# Mutations at a Nanobody Interface: A Worked Set of Problems

The target is the HicB-like antitoxin of toxin-antitoxin system domain-containing protein.

Target sequence, numbered in order from its first residue: MKKKDTYIFPAIVTTESDGITITFPDLEGCITCAYSDDEIMKVSKEALGLHLYGLETDEEIEGKELIPVPSKLNDLKLEKNQATTLVEVYMPVIRQVLDNKSVKKTVTIPNWLDVQAKKYEINFSQLLQESIRNLLQL

Starting binder, a nanobody numbered the same way: QVQLQESGGGLVQAGGSLRLSCAVSGITSSIYQMYWYRQAPGKQRELVAIIFRGSRAFYADSAKGRFTISRDNTKNTVYLQMDNLKPEDTAVYYCNARDSFLKYWGQGTQVTVSS

Structures and outcomes alike are computed, not measured: each effect reported here rests on how a structure prediction model scores the interface.

## R53L + F58I + R98S

Problem: I wonder if you could help me understand the effect of R53L + F58I + R98S on how well the binder is predicted to recognise the target. The first two positions are in CDR2, the binder's second binding loop, and the third is in CDR3.

Solution: Predicted recognition suffers badly, so the starting design remains the best design so far. There, binder Arg53 forms a salt bridge with target Glu39, Phe58 rests on Ile31, and Arg98 lies against Ala47 and Leu50. The model cannot place this candidate reliably, so no new contacts can be read. Leucine has no charge to offer Glu39, which may contribute, but the three mutations cannot be separated.

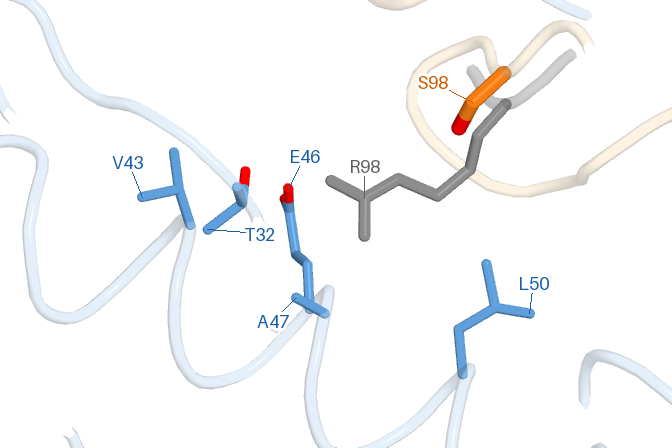
Close-up of R98S, with the old side chain in gray, the new one in orange, and target residues including Ala47 and Leu50 in blue. Here and below, any dashes link polar atoms that lie close in one sampled model; some don't hold up in repeat predictions, and the text doesn't count them.

## F52L + R56E + F101S

Problem: Would the F52L + R56E + F101S variant be predicted to bind the target less well than the best design so far? Positions 52 and 56 are in CDR2, and 101 is in CDR3.

Solution: Yes, much less well, and none of the three is kept. Binder Arg56 starts with salt bridges to target Glu16 and Asp18 and further contacts from Gly19 to Tyr35. Phe52 covers Thr32 and Cys33, while Phe101 sits among Lys45, Glu46, Ile94, Leu98 and Leu138. The candidate's own pose is too uncertain to interpret. Glutamate would put a negative charge where the target is already negative, a likely part of the problem, though its share is not isolated.

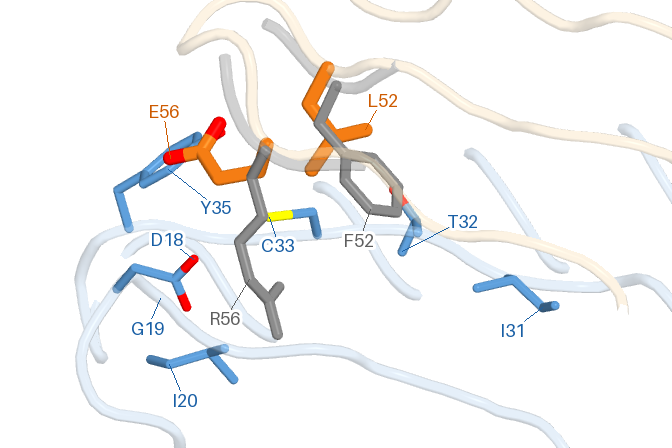
Close-up of R56E and F52L, with the variant laid onto the earlier design's pose, near target residues including Asp18, Thr32 and Cys33.

## T28S + Y35F

Problem: Does predicted binding survive T28S + Y35F intact? Both positions belong to CDR1, the first binding loop.

Solution: Yes, it is expected to be about as good, but with no gain the best design so far stays as it was. Binder Thr28 gives up a hydrogen bond to target Gln126, and Ser28 finds no lasting partner. Position 35 makes only slight contact either way, with Ile31 as tyrosine and with Gly29 as phenylalanine. Nearby, binder Gln33 no longer packs against Thr32. The model seems to put little weight on these losses, perhaps because both replacements are close in size to the originals.

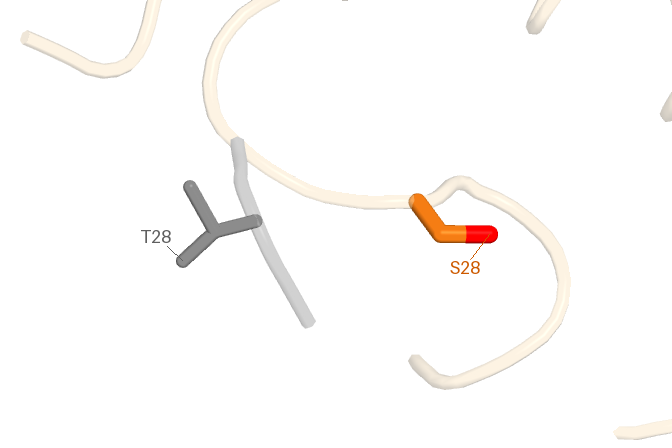
Close-up of T28S, with the old binder laid onto the new pose and no target residue close enough to be drawn.

## R56F

Problem: I'm worried R56F might wreck binding. Should I be? This candidate changes one CDR2 residue and nothing else.

Solution: Yes, binding is predicted to worsen by a large margin, and Arg56 stays. That arginine pairs with target Glu16 and Asp18, hydrogen-bonds to Thr21 and to the backbone of Ile20, and packs along Asp18, Gly19, Cys33 and Tyr35. No dependable pose emerges with phenylalanine, so its new surroundings are unknown. Because the mutation stands alone, the predicted loss belongs to it. The likely reason is charge: phenylalanine is bulky but neutral, and cannot answer two acidic residues.

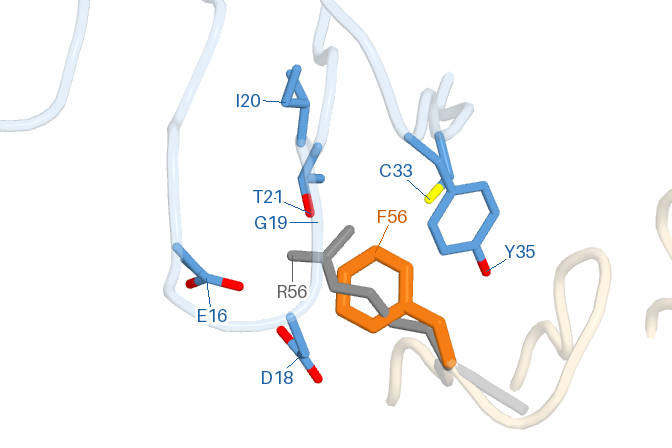
Close-up of R56F, with the variant laid onto the earlier design's pose, near target residues including Glu16, Asp18 and Thr21.

## M34V + R56K + S100G

Problem: Tighter or looser predicted binding after M34V + R56K + S100G? The positions fall in CDR1, CDR2 and CDR3 respectively.

Solution: Tighter, according to the model, and all three mutations carry forward into a new best design so far. Lys56 keeps the salt bridges to target Glu16 and Asp18 and the hydrogen bond to Thr21, but not the one to the Ile20 backbone. Residue 34 has no steady target contact before or after. Ser100 gives up a hydrogen bond to Glu46, and Gly100 only grazes Glu46 and Leu50. The binder also shifts: Phe52 now reaches Ile31 and Leu102 packs against Val97, while Gln33 loses its packing on Thr32. Lysine's retained positive charge probably helps it stand in for arginine, but the gain cannot be assigned to any one mutation.

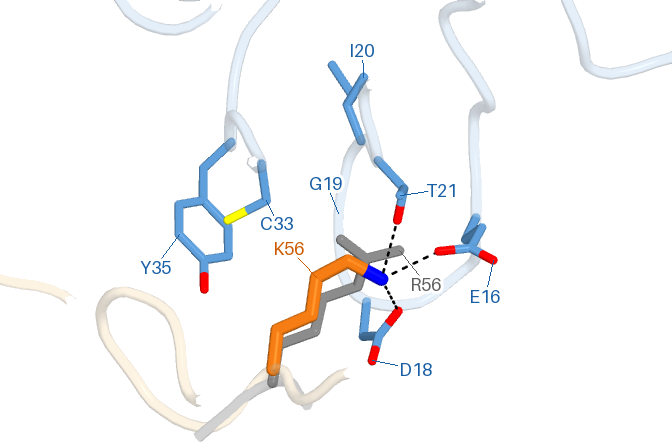
Close-up of R56K, near target residues including Glu16, Asp18 and Thr21.

## Q33T + F101Y

Problem: Comment on whether Q33T + F101Y favours or disfavours predicted binding to the target. Position 33 is in CDR1 and 101 in CDR3.

Solution: It disfavours binding in the model, and neither mutation is kept. Binder Gln33 hydrogen-bonds to target Thr32, whereas Thr33 has no steady contact. Tyr101 still packs on Glu46, Ile94 and Leu138 but leaves Lys45, and binder Leu102 comes away from Val97. Tyrosine brings a polar hydroxyl to a partly greasy surface, which may count against it, although the loss at position 33 could matter as much.

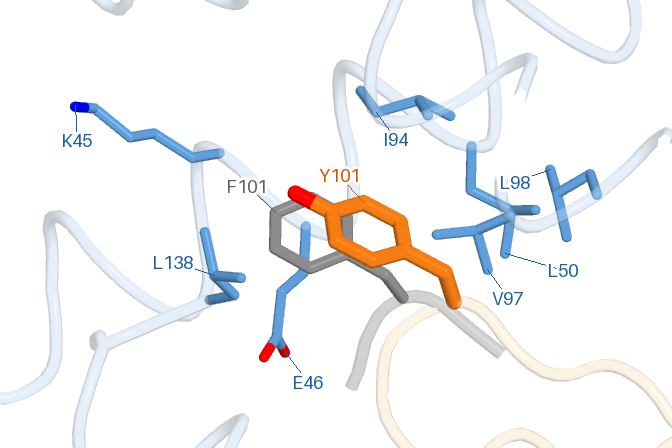
Close-up of F101Y, near target residues including Lys45, Glu46, Ile94 and Leu138.

## K103R

Problem: I'd like to understand what K103R, a single mutation in CDR3, does to the binder's predicted recognition of the target. Can you help?

Solution: Predicted recognition suffers, so Lys103 remains. This lysine packs on target Leu50, hydrogen-bonds to that residue's backbone and forms a salt bridge with Glu59. Arg103 keeps only the packing. Elsewhere, binder Phe101 loses Lys45 and Leu102 loses Val97. The positive charge is unchanged, so charge alone does not account for the drop; arginine's larger size may be harder to accommodate here.

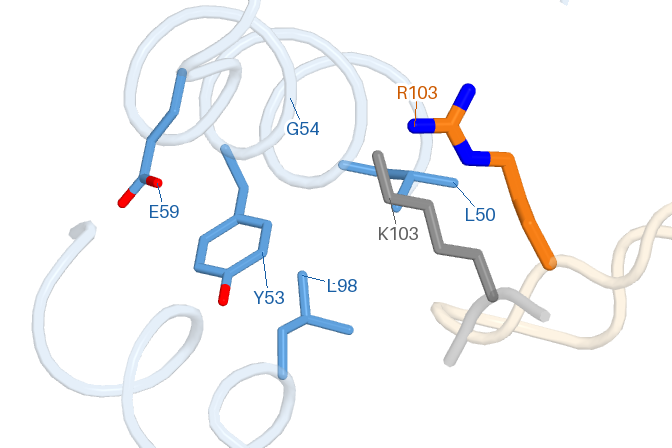
Close-up of K103R, near target residues including Leu50 and Glu59.

## Y35L + G54K + F58N

Problem: Would the Y35L + G54K + F58N variant be predicted to bind less well than the best design so far? Position 35 is in CDR1; the other two are in CDR2.

Solution: Yes, far less well, and the best design so far is unchanged. In it, binder Tyr35 hydrogen-bonds to the backbone of target Ile31, a link that Leu35 lacks. Lys54 does gain packing on the target's own Tyr35, which Gly54 only brushed. Asn58 still touches Ile31, but the pose moves, and Phe101 and Leu102 lose Lys45 and Val97. Polar asparagine is probably a poorer match than phenylalanine for greasy Ile31, though the effects remain tangled.

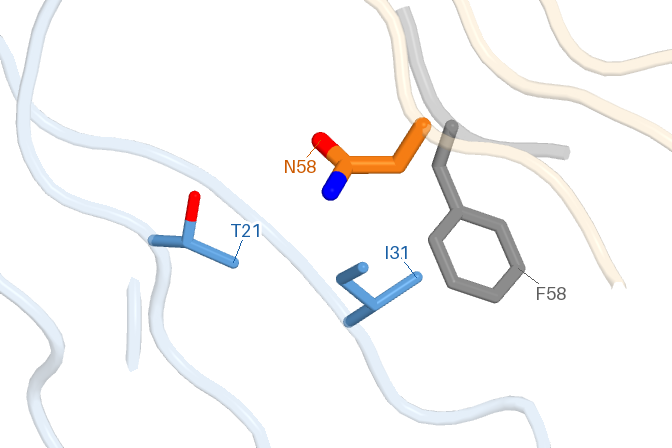
Close-up of F58N, near target residues Thr21 and Ile31.

## L102T

Problem: Does predicted binding survive L102T intact? This is a lone mutation in CDR3.

Solution: No, it is expected to weaken, and Leu102 stays. The leucine packs on target Val97; Thr102 holds no steady contact, and neighbouring Phe101 drops its contact with Lys45. Threonine is smaller and more polar than leucine, so it likely suits a greasy valine less well. With only one residue altered, the predicted loss can be traced to this mutation.

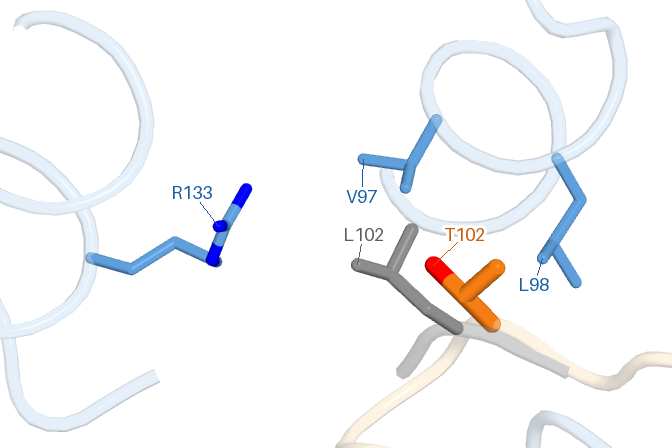
Close-up of L102T, near target residues Val97, Leu98 and Arg133.

## I50M + F52V + G54S

Problem: I'm worried I50M + F52V + G54S might wreck binding. Should I be? All three positions are in CDR2.

Solution: Yes, binding is predicted to worsen greatly, and the loop keeps its existing residues. Binder Ile50 packs on target Ile31, Phe52 spans Ile31, Thr32 and Cys33, and Gly54 just touches Tyr35. With no trustworthy pose for the candidate, what replaces these contacts is unknown. Valine is much smaller than phenylalanine and may cover less of the target, but the combination hides how much each mutation costs.

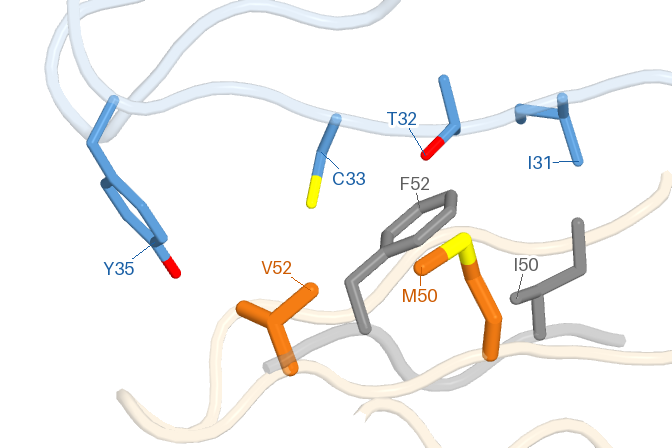
Close-up of F52V and I50M, near target residues Ile31, Thr32, Cys33 and Tyr35.

## F52L + S55K + L102I

Problem: Tighter or looser predicted binding after F52L + S55K + L102I? The first two positions are in CDR2 and the last is in CDR3.

Solution: Much looser, by the model's estimate, so none is adopted. Leu52 still packs on target Ile31 and Cys33 but loses Thr32. Lys55 has no steady partner, where Ser55 had a faint touch on Tyr35. Ile102 swaps packing on Val97 for slight contact with Leu98. Binder Lys56, itself unmutated, loses its packing on Asp18 and Gly19 and its hydrogen bond to Thr21. Leucine lacks phenylalanine's aromatic ring, which may matter at position 52, but no single mutation can be blamed.

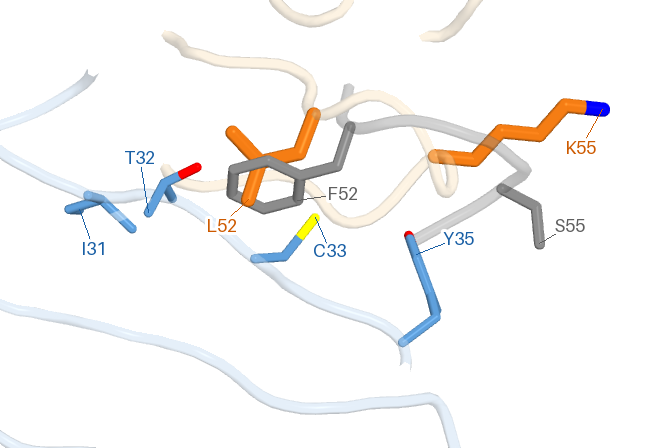
Close-up of F52L and S55K, near target residues Ile31, Thr32, Cys33 and Tyr35.

## T28I + F101V

Problem: Comment on whether T28I + F101V favours or disfavours predicted binding to the target. The pair joins a CDR1 position to one in CDR3.

Solution: It disfavours binding in the prediction, and both original residues stay. Position 28 has no steady target contact with either side chain. At 101, phenylalanine packs on target Lys45, Glu46, Ile94 and Leu138, whereas valine packs on Glu46 and Val97. Binder Leu102 also loses Val97. The contacts change most around position 101, but they do not settle which mutation is responsible.

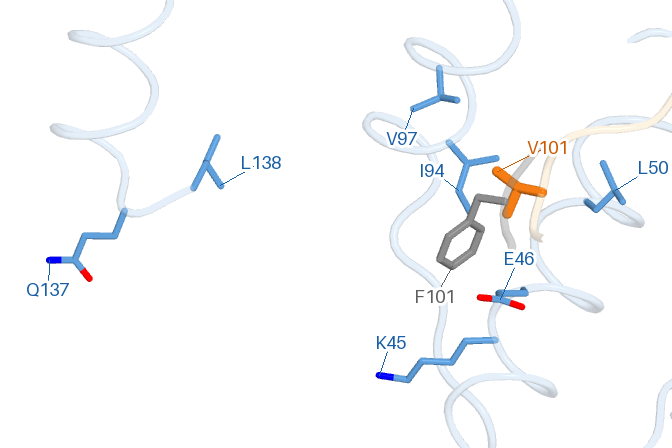
Close-up of F101V, near target residues including Glu46, Ile94, Val97 and Leu138.

## Y35K + F58Y

Problem: How should I understand the effect of Y35K + F58Y on the binder's predicted recognition of the target? Position 35 is in CDR1 and 58 in CDR2.

Solution: Predicted recognition suffers, and the best design so far keeps Tyr35 and Phe58. Lys35 loses the hydrogen bond to the backbone of target Ile31 and merely skims Gly29. Tyr58 still packs on Ile31. As the pose shifts, binder Lys56 gains packing on Ile20, but Phe101 leaves Lys45 and Leu102 leaves Val97. The missing hydrogen bond may contribute, though the pair cannot be untangled.

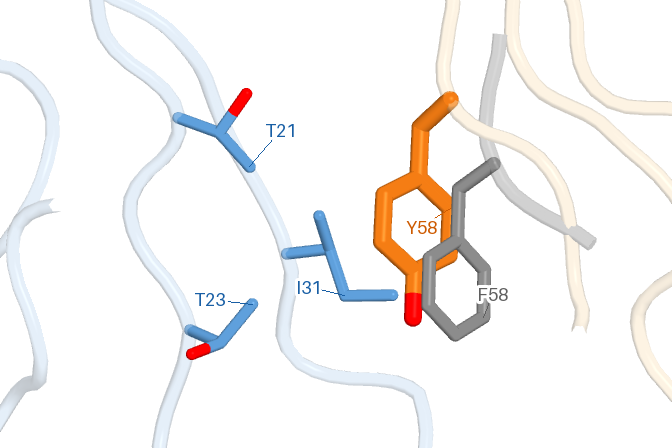
Close-up of F58Y, near target residues Thr21, Thr23 and Ile31.

## F58W

Problem: Would the F58W variant be predicted to bind the target less well than the best design so far? Only this CDR2 residue changes.

Solution: No, it is predicted to bind better, and F58W carries forward into a new best design so far. Trp58 packs on target Ile31, just as Phe58 did, and binder Leu47, in the framework beside the loops, gains packing on Gly29. Tryptophan's larger aromatic surface may suit the greasy isoleucine better. Since the mutation is alone, the predicted gain is its own.

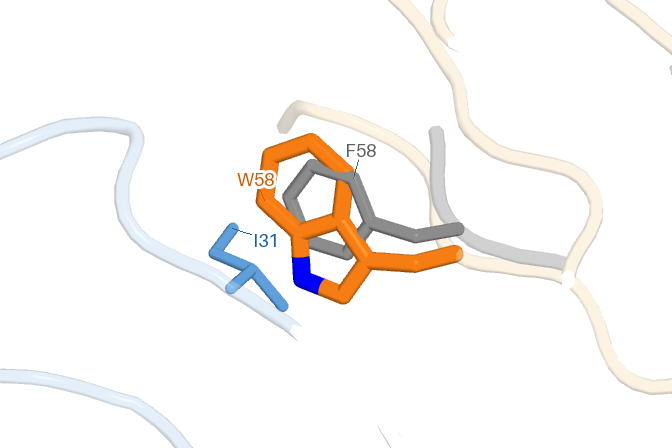
Close-up of F58W, near target residue Ile31.

## K56W + G100K + F101R

Problem: Does predicted binding survive K56W + G100K + F101R intact? Position 56 is in CDR2, and the other two are in CDR3.

Solution: No, it is expected to weaken severely, and all three mutations are dropped. Binder Lys56 holds salt bridges to target Glu16 and Asp18, Gly100 skims Glu46 and Leu50, and Phe101 packs on Lys45, Glu46, Ile94 and Leu138. The candidate yields no pose firm enough to compare. Neutral tryptophan cannot replace lysine's charge, a probable handicap, but the CDR3 mutations may also contribute.

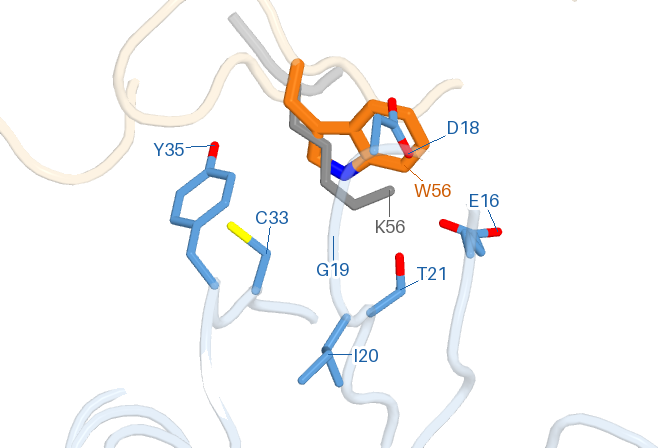
Close-up of K56W, with the variant laid onto the earlier design's pose, near target residues including Glu16, Asp18 and Thr21.

## F101L + K103S

Problem: I'm worried F101L + K103S might wreck binding. Should I be? Both positions are in CDR3.

Solution: No, the pair is predicted to enhance it, and both mutations are carried forward. Leu101 packs only on target Glu46, leaving Lys45, Ile94 and Leu138. Ser103 still packs on Leu50 but loses the hydrogen bond to its backbone. Elsewhere, binder Phe52 loses Ile31 and Lys56 loses Tyr35. The listed contacts shrink while the prediction improves, so they do not explain the gain, nor do they show which mutation supplies it.

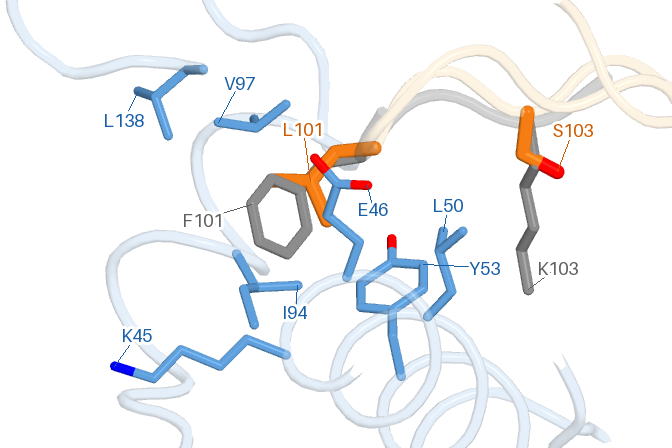
Close-up of F101L and K103S, near target residues including Lys45, Glu46, Leu50 and Ile94.

## The best design overall

This last candidate is the best overall. It combines M34V, R56K, S100G, F58W, F101L and K103S, and is predicted to bind far better than the starting design, with a confidently modelled interface.

Final binder sequence: QVQLQESGGGLVQAGGSLRLSCAVSGITSSIYQVYWYRQAPGKQRELVAIIFRGSKAWYADSAKGRFTISRDNTKNTVYLQMDNLKPEDTAVYYCNARDGLLSYWGQGTQVTVSS

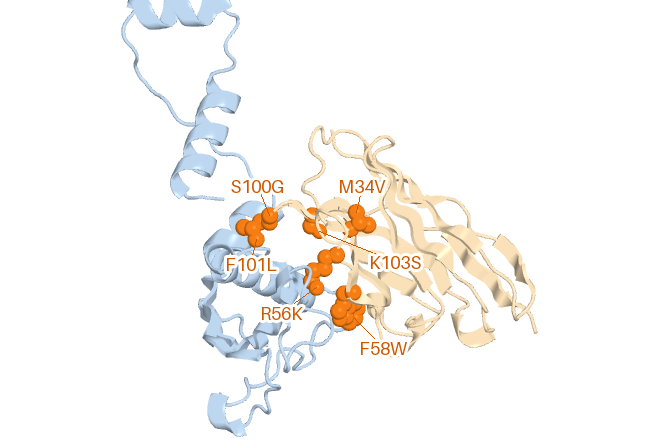
The whole final complex, with the target in pale blue, the binder in pale orange, and side chains that differ from the start as orange spheres.

## What this target wants from a binder

The predictions favor a CDR2-centred interface. Position 56 wants a long, positively charged side chain facing target Glu16 and Asp18. Lysine serves in the final design and arginine in the starting one; phenylalanine alone is predicted to be very costly, and glutamate and tryptophan fail in combinations. Arg53 offers a second positive charge, to Glu39, though its loss was tried only alongside other mutations.

Around target Ile31, Thr32 and Cys33, the predictions favor greasy side chains: Ile50, Phe52 and a broad aromatic at 58. Tryptophan at 58 has the clearest support, because it was tested alone. Smaller replacements at 52 appear only in losing combinations. Tyr35 is worth keeping for its hydrogen bond to the Ile31 backbone, although the evidence there is mixed.

In CDR3, Arg98 and Ser103 pack on target Leu50, and Leu101 on Glu46. Leucine at 101 and serine at 103 are supported only as a pair, while arginine at 103 is disfavoured on its own. Leu102 is better kept than changed to threonine. Above all, the predictions advise against removing the positive charge at 56, and against judging a mutation by its number of contacts alone.